Editing a nanobody against a Myxococcales cupredoxin domain

The target is a cupredoxin domain-containing protein from a Myxococcales bacterium: MKHAYAAALGIAAFFSLNCGSGDDGTPAANPAPAASSSSGGAAAAAATVTASGASFSPAEVRIKAGETVRWTFTGGSHNVVSGTSCAPDGKFTSGATKSSGTFDKTFDAAGTYEYYCDPHCGMGMKGKVIVE

The starting binder is a 116-residue nanobody: QVQLQESGGGLVQAGGSLRLSCVASGRTESILYMVWFRQAPGKERKFVAAITSSGIYYAESVKGRFTISRDNAKNTVHLQMNSLKPEDTAVYYCHSADYYTGELYWGKGTQVTVSS

Predicted starting complex, target first:
């Protein structure tokens, strides 16, 4: 019952009800880079993290369950891999390294999500998302 | 799309050895990393060992006893498990992620049972 609809966490808010006018009601041909765009409507990112040099800035962000973090890649070769101690924990990744573009992740469950940049983890390029 | 299949589990006496294999099939050129996890009954999955682009990593509980290795020609990752203990009893899962999309891949697991 409630666990089956935990994904609706506060989604009953608002635009989901009269969303028909939001994106002009034409669902086709949206060139969003995230193929798995959330069905709940991709809200603007609640937090943005810049990956550049050998760091994520800010290294720690706090969001609420159901909110999205956007990583922006600026130069170099960076990715986001969930895990601690430079080893994956199997929760999420942005995949291959990038020198530009973004990666969006919506966090539906409360918790602390540590992550790192794979090529730069030995240099301390790590961060965390705290989901309340 | 990648499929992962574990093998090599079984029943072994404490102090014994087993060698697990994880064979990747499909678009194996798109594998970002290879990881072994294990899950004892009623417990959460726990990290065991990983091969990533940045190196090889082990959980403290298995260092010196387990060795992870990769055979690129066969798209296979192995976990050599020596000096096995009853607390190593678990289902062992192979895990990877897609290099291009970040899609997560999990095998179905192989049972390892260590008896005294």
């Amino acid at each position: 019952m409630k666990h089956a609809y935990a994904a609706a966490l506060g989604i009953a808010a608002f635009f989901s009800l009269n969303c028909g006018s939001g994106d002009d009601g034409t669902p086709a041909a949206n060139p969003a880079p995230a193929a798995s765009s959330s069905s709940g409507g991709a809200a603007a990112a609640a937090a943005t993290v810049t990956a550049s040099g050998a760091s994520f800035s800010p290294a720690e962000v706090r969001i609420k369950a159901g909110e999205t973090v956007r990583w922006t890649f600026t130069g170099g070769s960076h990715n986001v891999v969930s895990g601690t101690s430079c080893a994956p924990d199997g929760k999420f990744t942005s995949g291959a390294t990038k020198s530009s573009g973004t990666f969006d992740k919506t966090f539906d469950a409360a918790g602390t999500y540590e992550y790192y940049c794979d090529p730069h983890c030995g240099m301390g390029m790590k961060g965390k998302v705290i989901v309340e | 799309q990648v499929q992962l299949q574990e093998s090599g589990g079984g029943l072994v006496q404490a102090g014994g050895s087993l060698r697990l294999s994880c064979v990747a099939s499909g678009r194996t050129e798109s594998i970002l990393y290879m990881v072994w996890f294990r899950q004892a009954p009623g417990k959460e999955r726990k990290f065991v060992a990983a091969i990533t682009s940045s190196g090889i990593y082990y959980a403290e509980s298995v260092k010196g006893r387990f060795t992870i290795s990769r055979d690129n020609a066969k798209n296979t990752v192995h976990l050599q498990m020596n000096s096995l203990k009853p607390e190593d009893t678990a289902v062992y899962y192979c895990h990877s992620a897609d290099y291009y999309t970040g899609e997560l891949y999990w095998g179905k697991g192989t049972q390892v049972t260590v008896s005294s």

Residues are numbered sequentially along each chain, not by an antibody scheme. None of these nanobodies has been made or tested, so every structure and outcome is a prediction.

The site is mostly loop, centered on the target's Cys86 to Thr97, with its Asn79, Val81 and Asp118 nearby. At the start, the nanobody's CDR1 and framework lie against the target's Ala87, Pro88 and Asp89, and CDR1 also reaches Thr93 and Gly95. CDR2 hydrogen bonds to the target's Asp118, while CDR3 meets its Gly90, Lys91 and Ala96. Each round edits the incumbent, the best design so far, and is judged against it.

Round 1. Glu29Asp/Tyr57Lys is predicted to be favorable for binding. In CDR2, Tyr57 rests against the target's Cys86 and Ala87. Lysine keeps that packing and adds a hydrogen bond to the Cys86 backbone, a good use of an amine on a flexible chain. Elsewhere, the binder's Ser54 gains a backbone hydrogen bond to the target's Asp118, and its Leu104 reaches the target's Phe92. Position 29, in CDR1, has no lasting contact before or after. Lysine is the likelier contributor, though the pair is not separated, and both edits enter the incumbent.

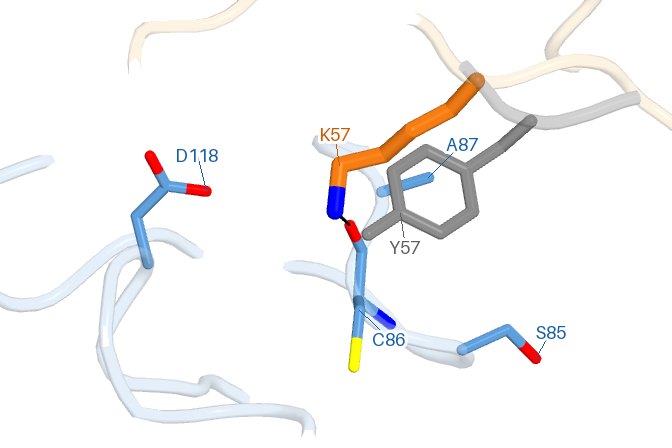
Tyr57Lys, with the old side chain in gray, the new one in orange, and the target's Ser85, Cys86, Ala87 and Asp118 in blue. Here and below, any dashes link polar atoms that lie close in one sampled model; a bond that most other predictions lack is treated as absent in the text.

Round 2. One would expect the Leu32Tyr variant to bind more tightly than the incumbent. Leucine at this CDR1 position only leans on the target's Gly95. Tyrosine keeps that contact, packs against the target's Val81 and hydrogen bonds to its Asn79 and Asp118. A ring tipped with a hydroxyl seems well suited to a spot with nonpolar surface on the way to polar partners. The binder's Ser54 loses its hydrogen bonding to Asp118, but the trade apparently pays, and Tyr32 is carried forward.

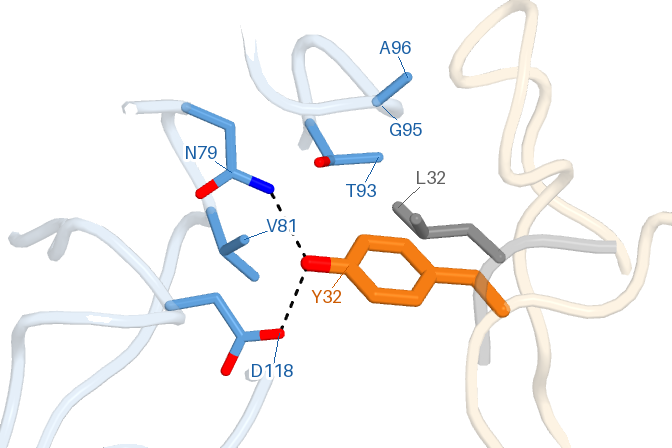
Leu32Tyr beside the target's Asn79, Val81, Gly95 and Asp118.

Round 3. With Tyr32Thr, predicted binding is much worse. Threonine holds no lasting contact with the target, giving up the hydrogen bonds to Asn79 and Asp118 and the packing on Val81 and Gly95. It still has a hydroxyl, but probably too close to the backbone to reach these partners. Tyr32 stays.

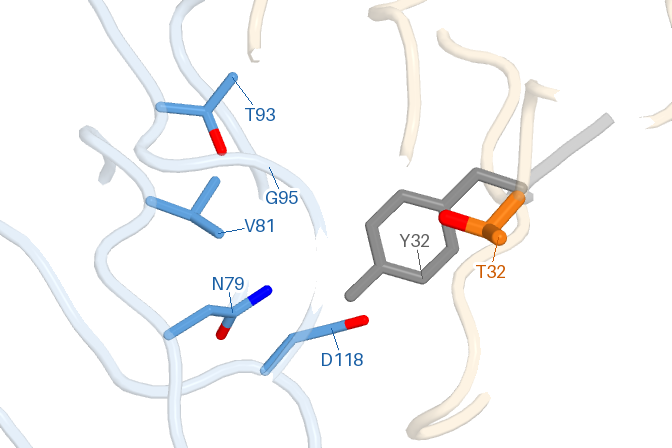
Tyr32Thr with the target's Asn79, Val81, Gly95 and Asp118.

Round 4. Carrying Tyr32His/Gly102Lys, the modelled complex appears far less stable than the incumbent. No reliable binding arrangement emerges, so there are no new contacts to read. Histidine is shorter than tyrosine and may fail to span the gap to the target's Asn79 and Asp118. Lysine puts a long, charged chain in CDR3 where glycine only grazes the target's Thr93 and Gly95. Either could be responsible, and neither is kept.

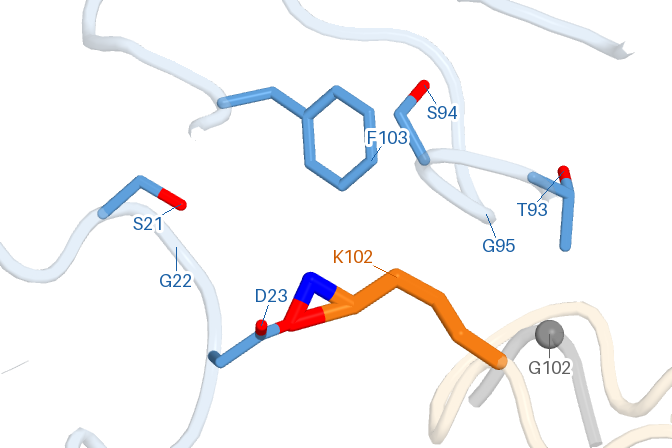
Gly102Lys near the target's Thr93, Ser94, Gly95 and Phe103.

Round 5. Tyr32Asp/Lys57Tyr comes out as strongly unfavorable in the prediction. Again the model cannot place the nanobody with confidence. Aspartate removes the ring from position 32 and brings a negative charge toward the target's Asp118, a plausible source of repulsion. Position 57, beside the target's Cys86 and Ala87, reverts to its starting residue at the same time, so the loss cannot be assigned to one edit. The incumbent stands.

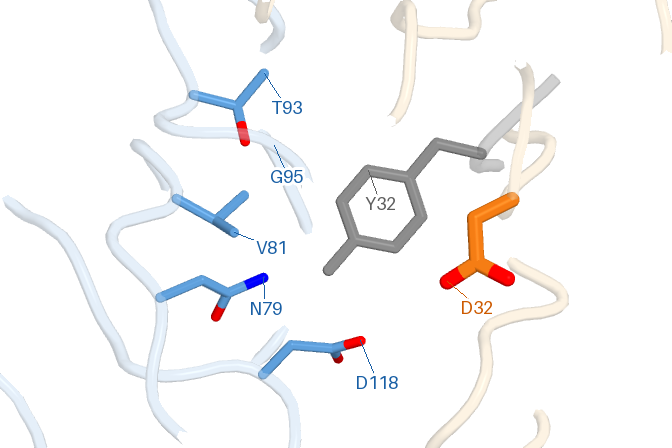
Tyr32Asp with the target's Asn79, Val81, Gly95 and Asp118.

Round 6. The Tyr33Pro/Leu104Ile variant would be expected to bind much more weakly. The nanobody adopts a different pose. In CDR1, Tyr33 packs against the target's Pro88, whereas proline finds no stable partner. In CDR3, Leu104 sits on the target's Lys91 and Phe92, whereas isoleucine merely brushes Gly90 and Thr93. Proline constrains the backbone and isoleucine branches close to it, so either might disturb its loop. Both are dropped.

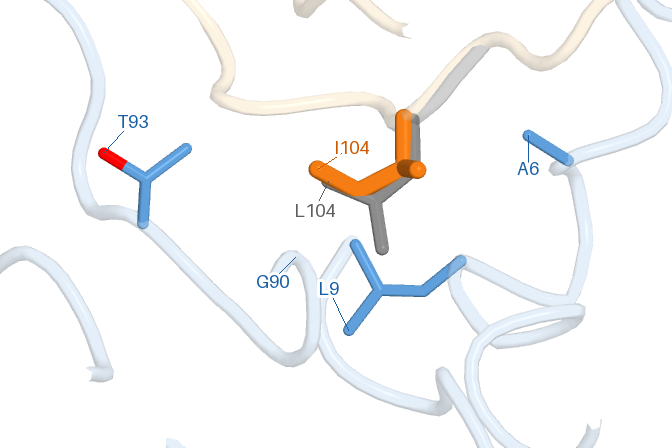
Leu104Ile, with the old binder laid onto the new pose, near the target's Ala6, Leu9, Gly90 and Thr93.

Round 7. Under Tyr99Phe, computed binding is worse. Both residues at this CDR3 position pack on the target's Ala96 and share a backbone-to-backbone hydrogen bond with it, so the local contacts do not explain the loss. The pose does shift, and the binder's Tyr32 comes away from the target's Val81. The incumbent keeps Tyr99.

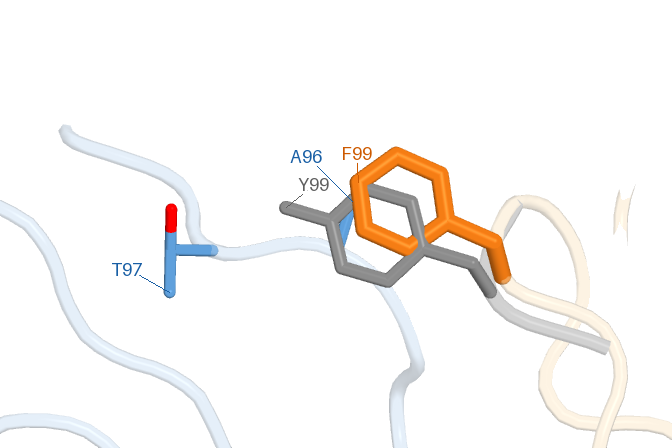
Tyr99Phe beside the target's Ala96 and Thr97.

Round 8. With Ser53Glu/Tyr99Arg, the predicted complex looks more stable than the incumbent. In CDR2, Ser53 hydrogen bonds to the target's Asp118. The longer glutamate instead packs on the target's Ala96 and hydrogen bonds to Thr97, backbone included, where a carboxylate finds more natural partners than another acid. Arg99 preserves tyrosine's contacts with Ala96. As the pose shifts, the binder's Tyr32 trades Val81 for Ala96, and the framework's Phe37 and Phe47 take over the target's Pro88 from the binder's Tyr33 and Thr52. Glu53 shows the clearer gain in contacts, but the credit belongs to the pair, and both are carried forward.

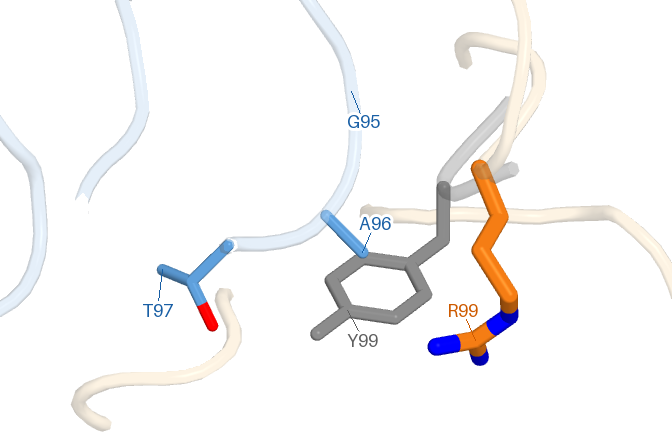
Tyr99Arg beside the target's Gly95, Ala96 and Thr97.

Round 9. For Tyr32Asp/Thr101Leu, the predicted effect on binding is strongly unfavorable. Asp32 still touches the target's Ala96 but loses Gly95 and the hydrogen bonds to Asn79 and Asp118. In CDR3, position 101 only skims the target's Thr93 and Ser94, as either threonine or leucine. The edits are not isolated, but the lost contacts point to position 32, in line with round 3. Neither is retained.

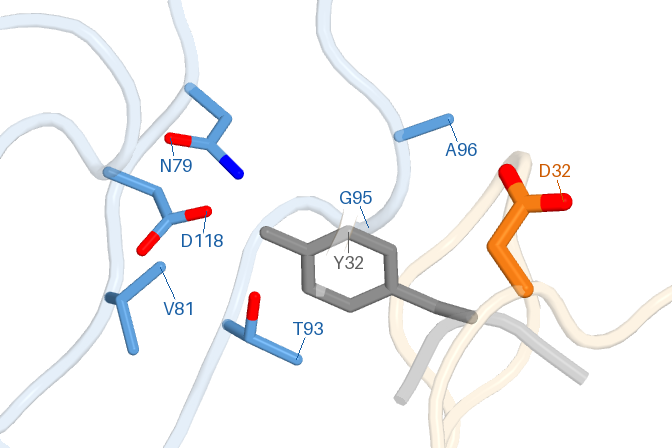
Tyr32Asp among the target's Asn79, Gly95, Ala96 and Asp118.

Round 10. One would expect Lys57Arg/Gly102Gln to weaken binding. In the current incumbent, Lys57 hydrogen bonds to the target's Cys86 backbone and forms a salt bridge with its Asp118. Arginine keeps these and adds Cys86 packing and a bond to the Asp118 backbone. Gln102, unlike glycine, packs against the target's Thr93, Ser94 and Phe103 and hydrogen bonds to the Ser94 backbone. Yet the pose shifts, and the binder's Glu53 loses its hold on Ala96 and Thr97. That cost may outweigh the local gains, and the incumbent is unchanged.

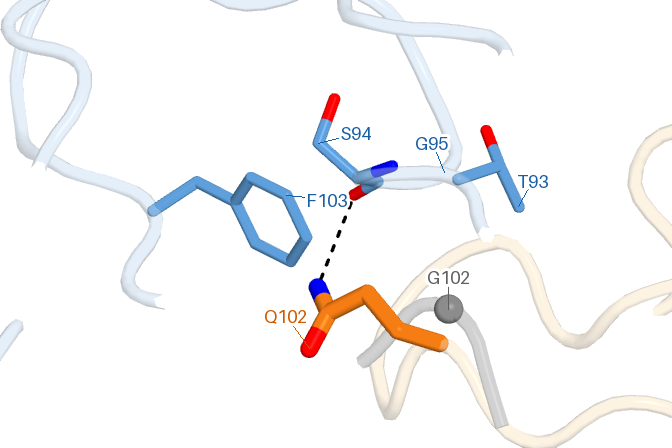
Gly102Gln with the target's Thr93, Ser94, Gly95 and Phe103.

Round 11. Under Tyr33Leu, predicted binding is essentially unaffected. Since the shift in round 8, Tyr33 only grazes the target's Val81, Pro88 and Thr93, and leucine makes no persistent contact. The ring seems to contribute little in this pose. With nothing gained, Tyr33 remains.

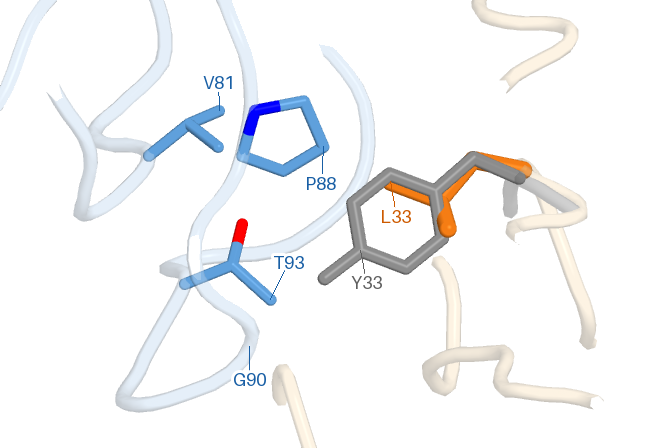
Tyr33Leu near the target's Val81, Pro88, Gly90 and Thr93.

Round 12. Carrying Ser54Ile, the modelled complex appears about as stable as the incumbent. By now Ser54, in CDR2, again hydrogen bonds to the target's Asp118 and packs against it. Isoleucine gives up the hydrogen bonding but covers both Asp118 and the target's Pro119. The added nonpolar contact may offset the polar loss. Ser54 is kept.

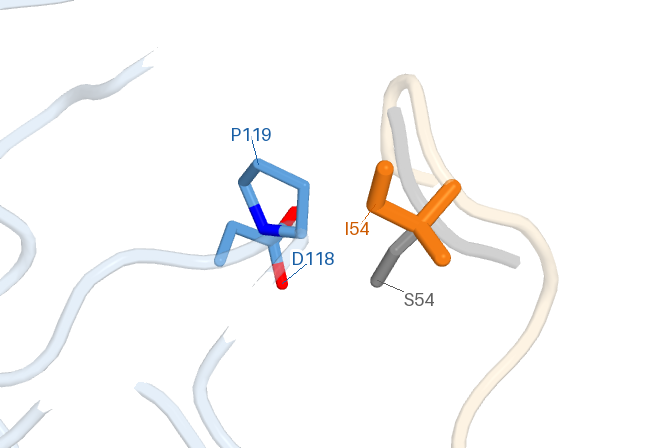
Ser54Ile beside the target's Asp118 and Pro119.

Round 13. Arg99Met is predicted to have no real effect on binding. Methionine loses the packing on the target's Ala96 but keeps the backbone-to-backbone hydrogen bond. That suggests the main chain matters here and a positive charge is dispensable, although phenylalanine in round 7 warns that side chains are not freely interchangeable. Arg99 stays.

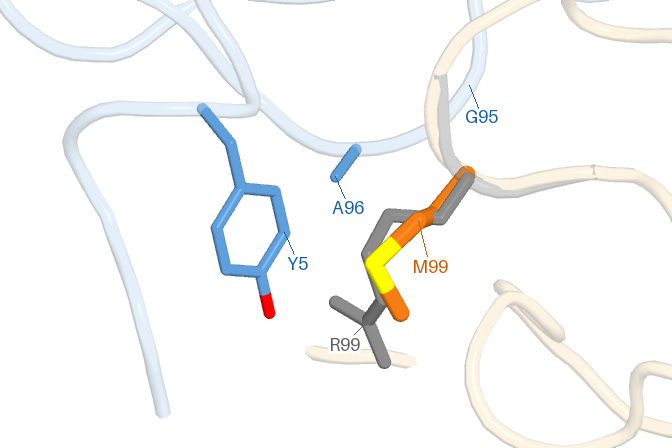
Arg99Met, with the old binder laid onto the new pose, near the target's Tyr5, Gly95 and Ala96.

Round 14. The Gly102Lys/Leu104Asp variant would be expected to bind far more weakly. The model finds no dependable pose. Aspartate replaces the leucine lying on the target's Lys91 and Phe92, and a short, charged group is a poor substitute for nonpolar packing, even near a lysine. Lys102 may also crowd the target's Thr93 to Gly95, which glycine only brushes. It appears in round 4 too, but never alone, so the cause stays open. Both edits are discarded.

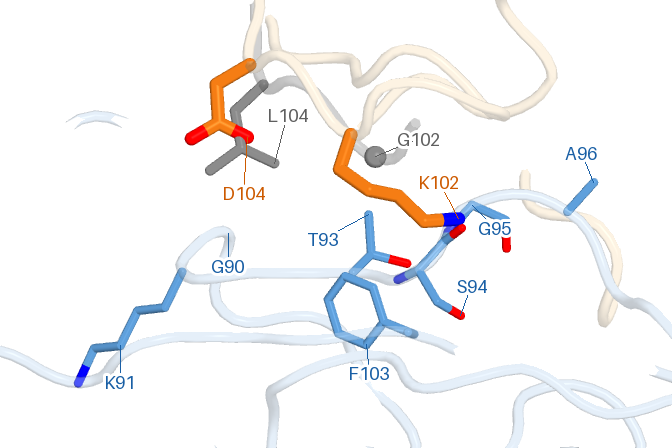
Leu104Asp and Gly102Lys, with the variant laid onto the earlier design's pose, near the target's Gly90, Lys91, Thr93, Ser94 and Gly95.

Round 15. With Thr101Ser/Leu104Tyr, computed binding is much worse. Ser101 skims the target's Thr93, much as threonine does. Tyr104 keeps leucine's contacts with the target's Lys91 and Phe92, extends to Gly90 and Thr93, and hydrogen bonds to the Phe92 backbone. Meanwhile, the binder's His95 loses its packing on Gly90. The larger ring may displace its neighbor, but the contacts do not account for so large a drop. Neither edit is adopted.

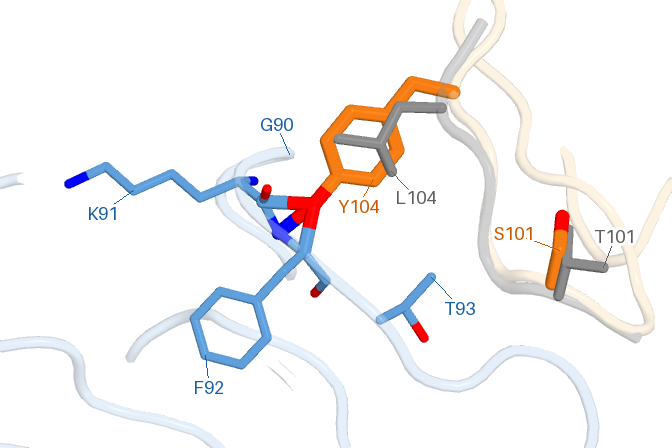
Leu104Tyr and Thr101Ser with the target's Gly90, Lys91, Phe92 and Thr93.

The best design overall is the incumbent from round 8, carrying Glu29Asp/Leu32Tyr/Ser53Glu/Tyr57Lys/Tyr99Arg. It is predicted to bind far better than the starting nanobody, with a confidently modelled interface.

Its sequence is: QVQLQESGGGLVQAGGSLRLSCVASGRTDSIYYMVWFRQAPGKERKFVAAITESGIKYAESVKGRFTISRDNAKNTVHLQMNSLKPEDTAVYYCHSADRYTGELYWGKGTQVTVSS

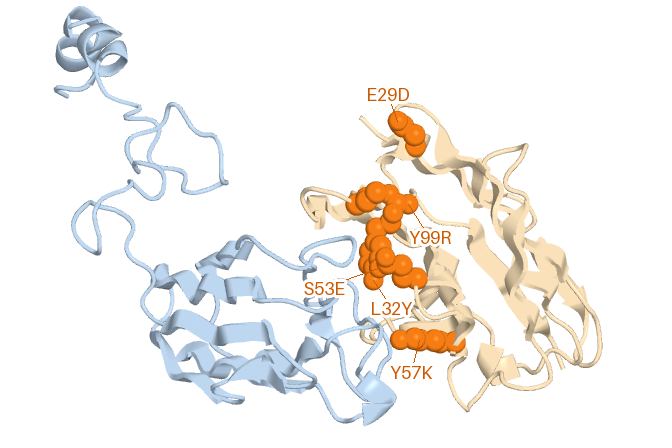
The whole final complex, with the target in pale blue, the binder in pale orange and the side chains that differ from the start as orange spheres.

What does this target want from a binder? The predictions most clearly favor tyrosine at binder position 32, long enough to pack along the target's Gly95 and Ala96 and hydrogen bond to its Asn79 and Asp118. In CDR2 they favor Glu53, facing the target's Thr97, and Lys57, linking its Cys86 backbone and Asp118, though each arrives with a companion edit. The framework's Val35, Phe37 and Phe47 supply nonpolar cover for the target's loop around Pro88, and His95 and Trp106 meet its Gly90, but none of these is varied.

In CDR3, the predictions favor a backbone hydrogen bond from position 99 to the target's Ala96, with arginine or methionine as the side chain. They also favor keeping a small Gly102 and a medium-sized, nonpolar Leu104, although replacements at either appear only in paired edits. There is some freedom at position 33, which accepts leucine, and at 54, which accepts isoleucine. They argue against short or acidic residues at 32, phenylalanine at 99, and added bulk that gains local contacts while pulling established ones away from the target.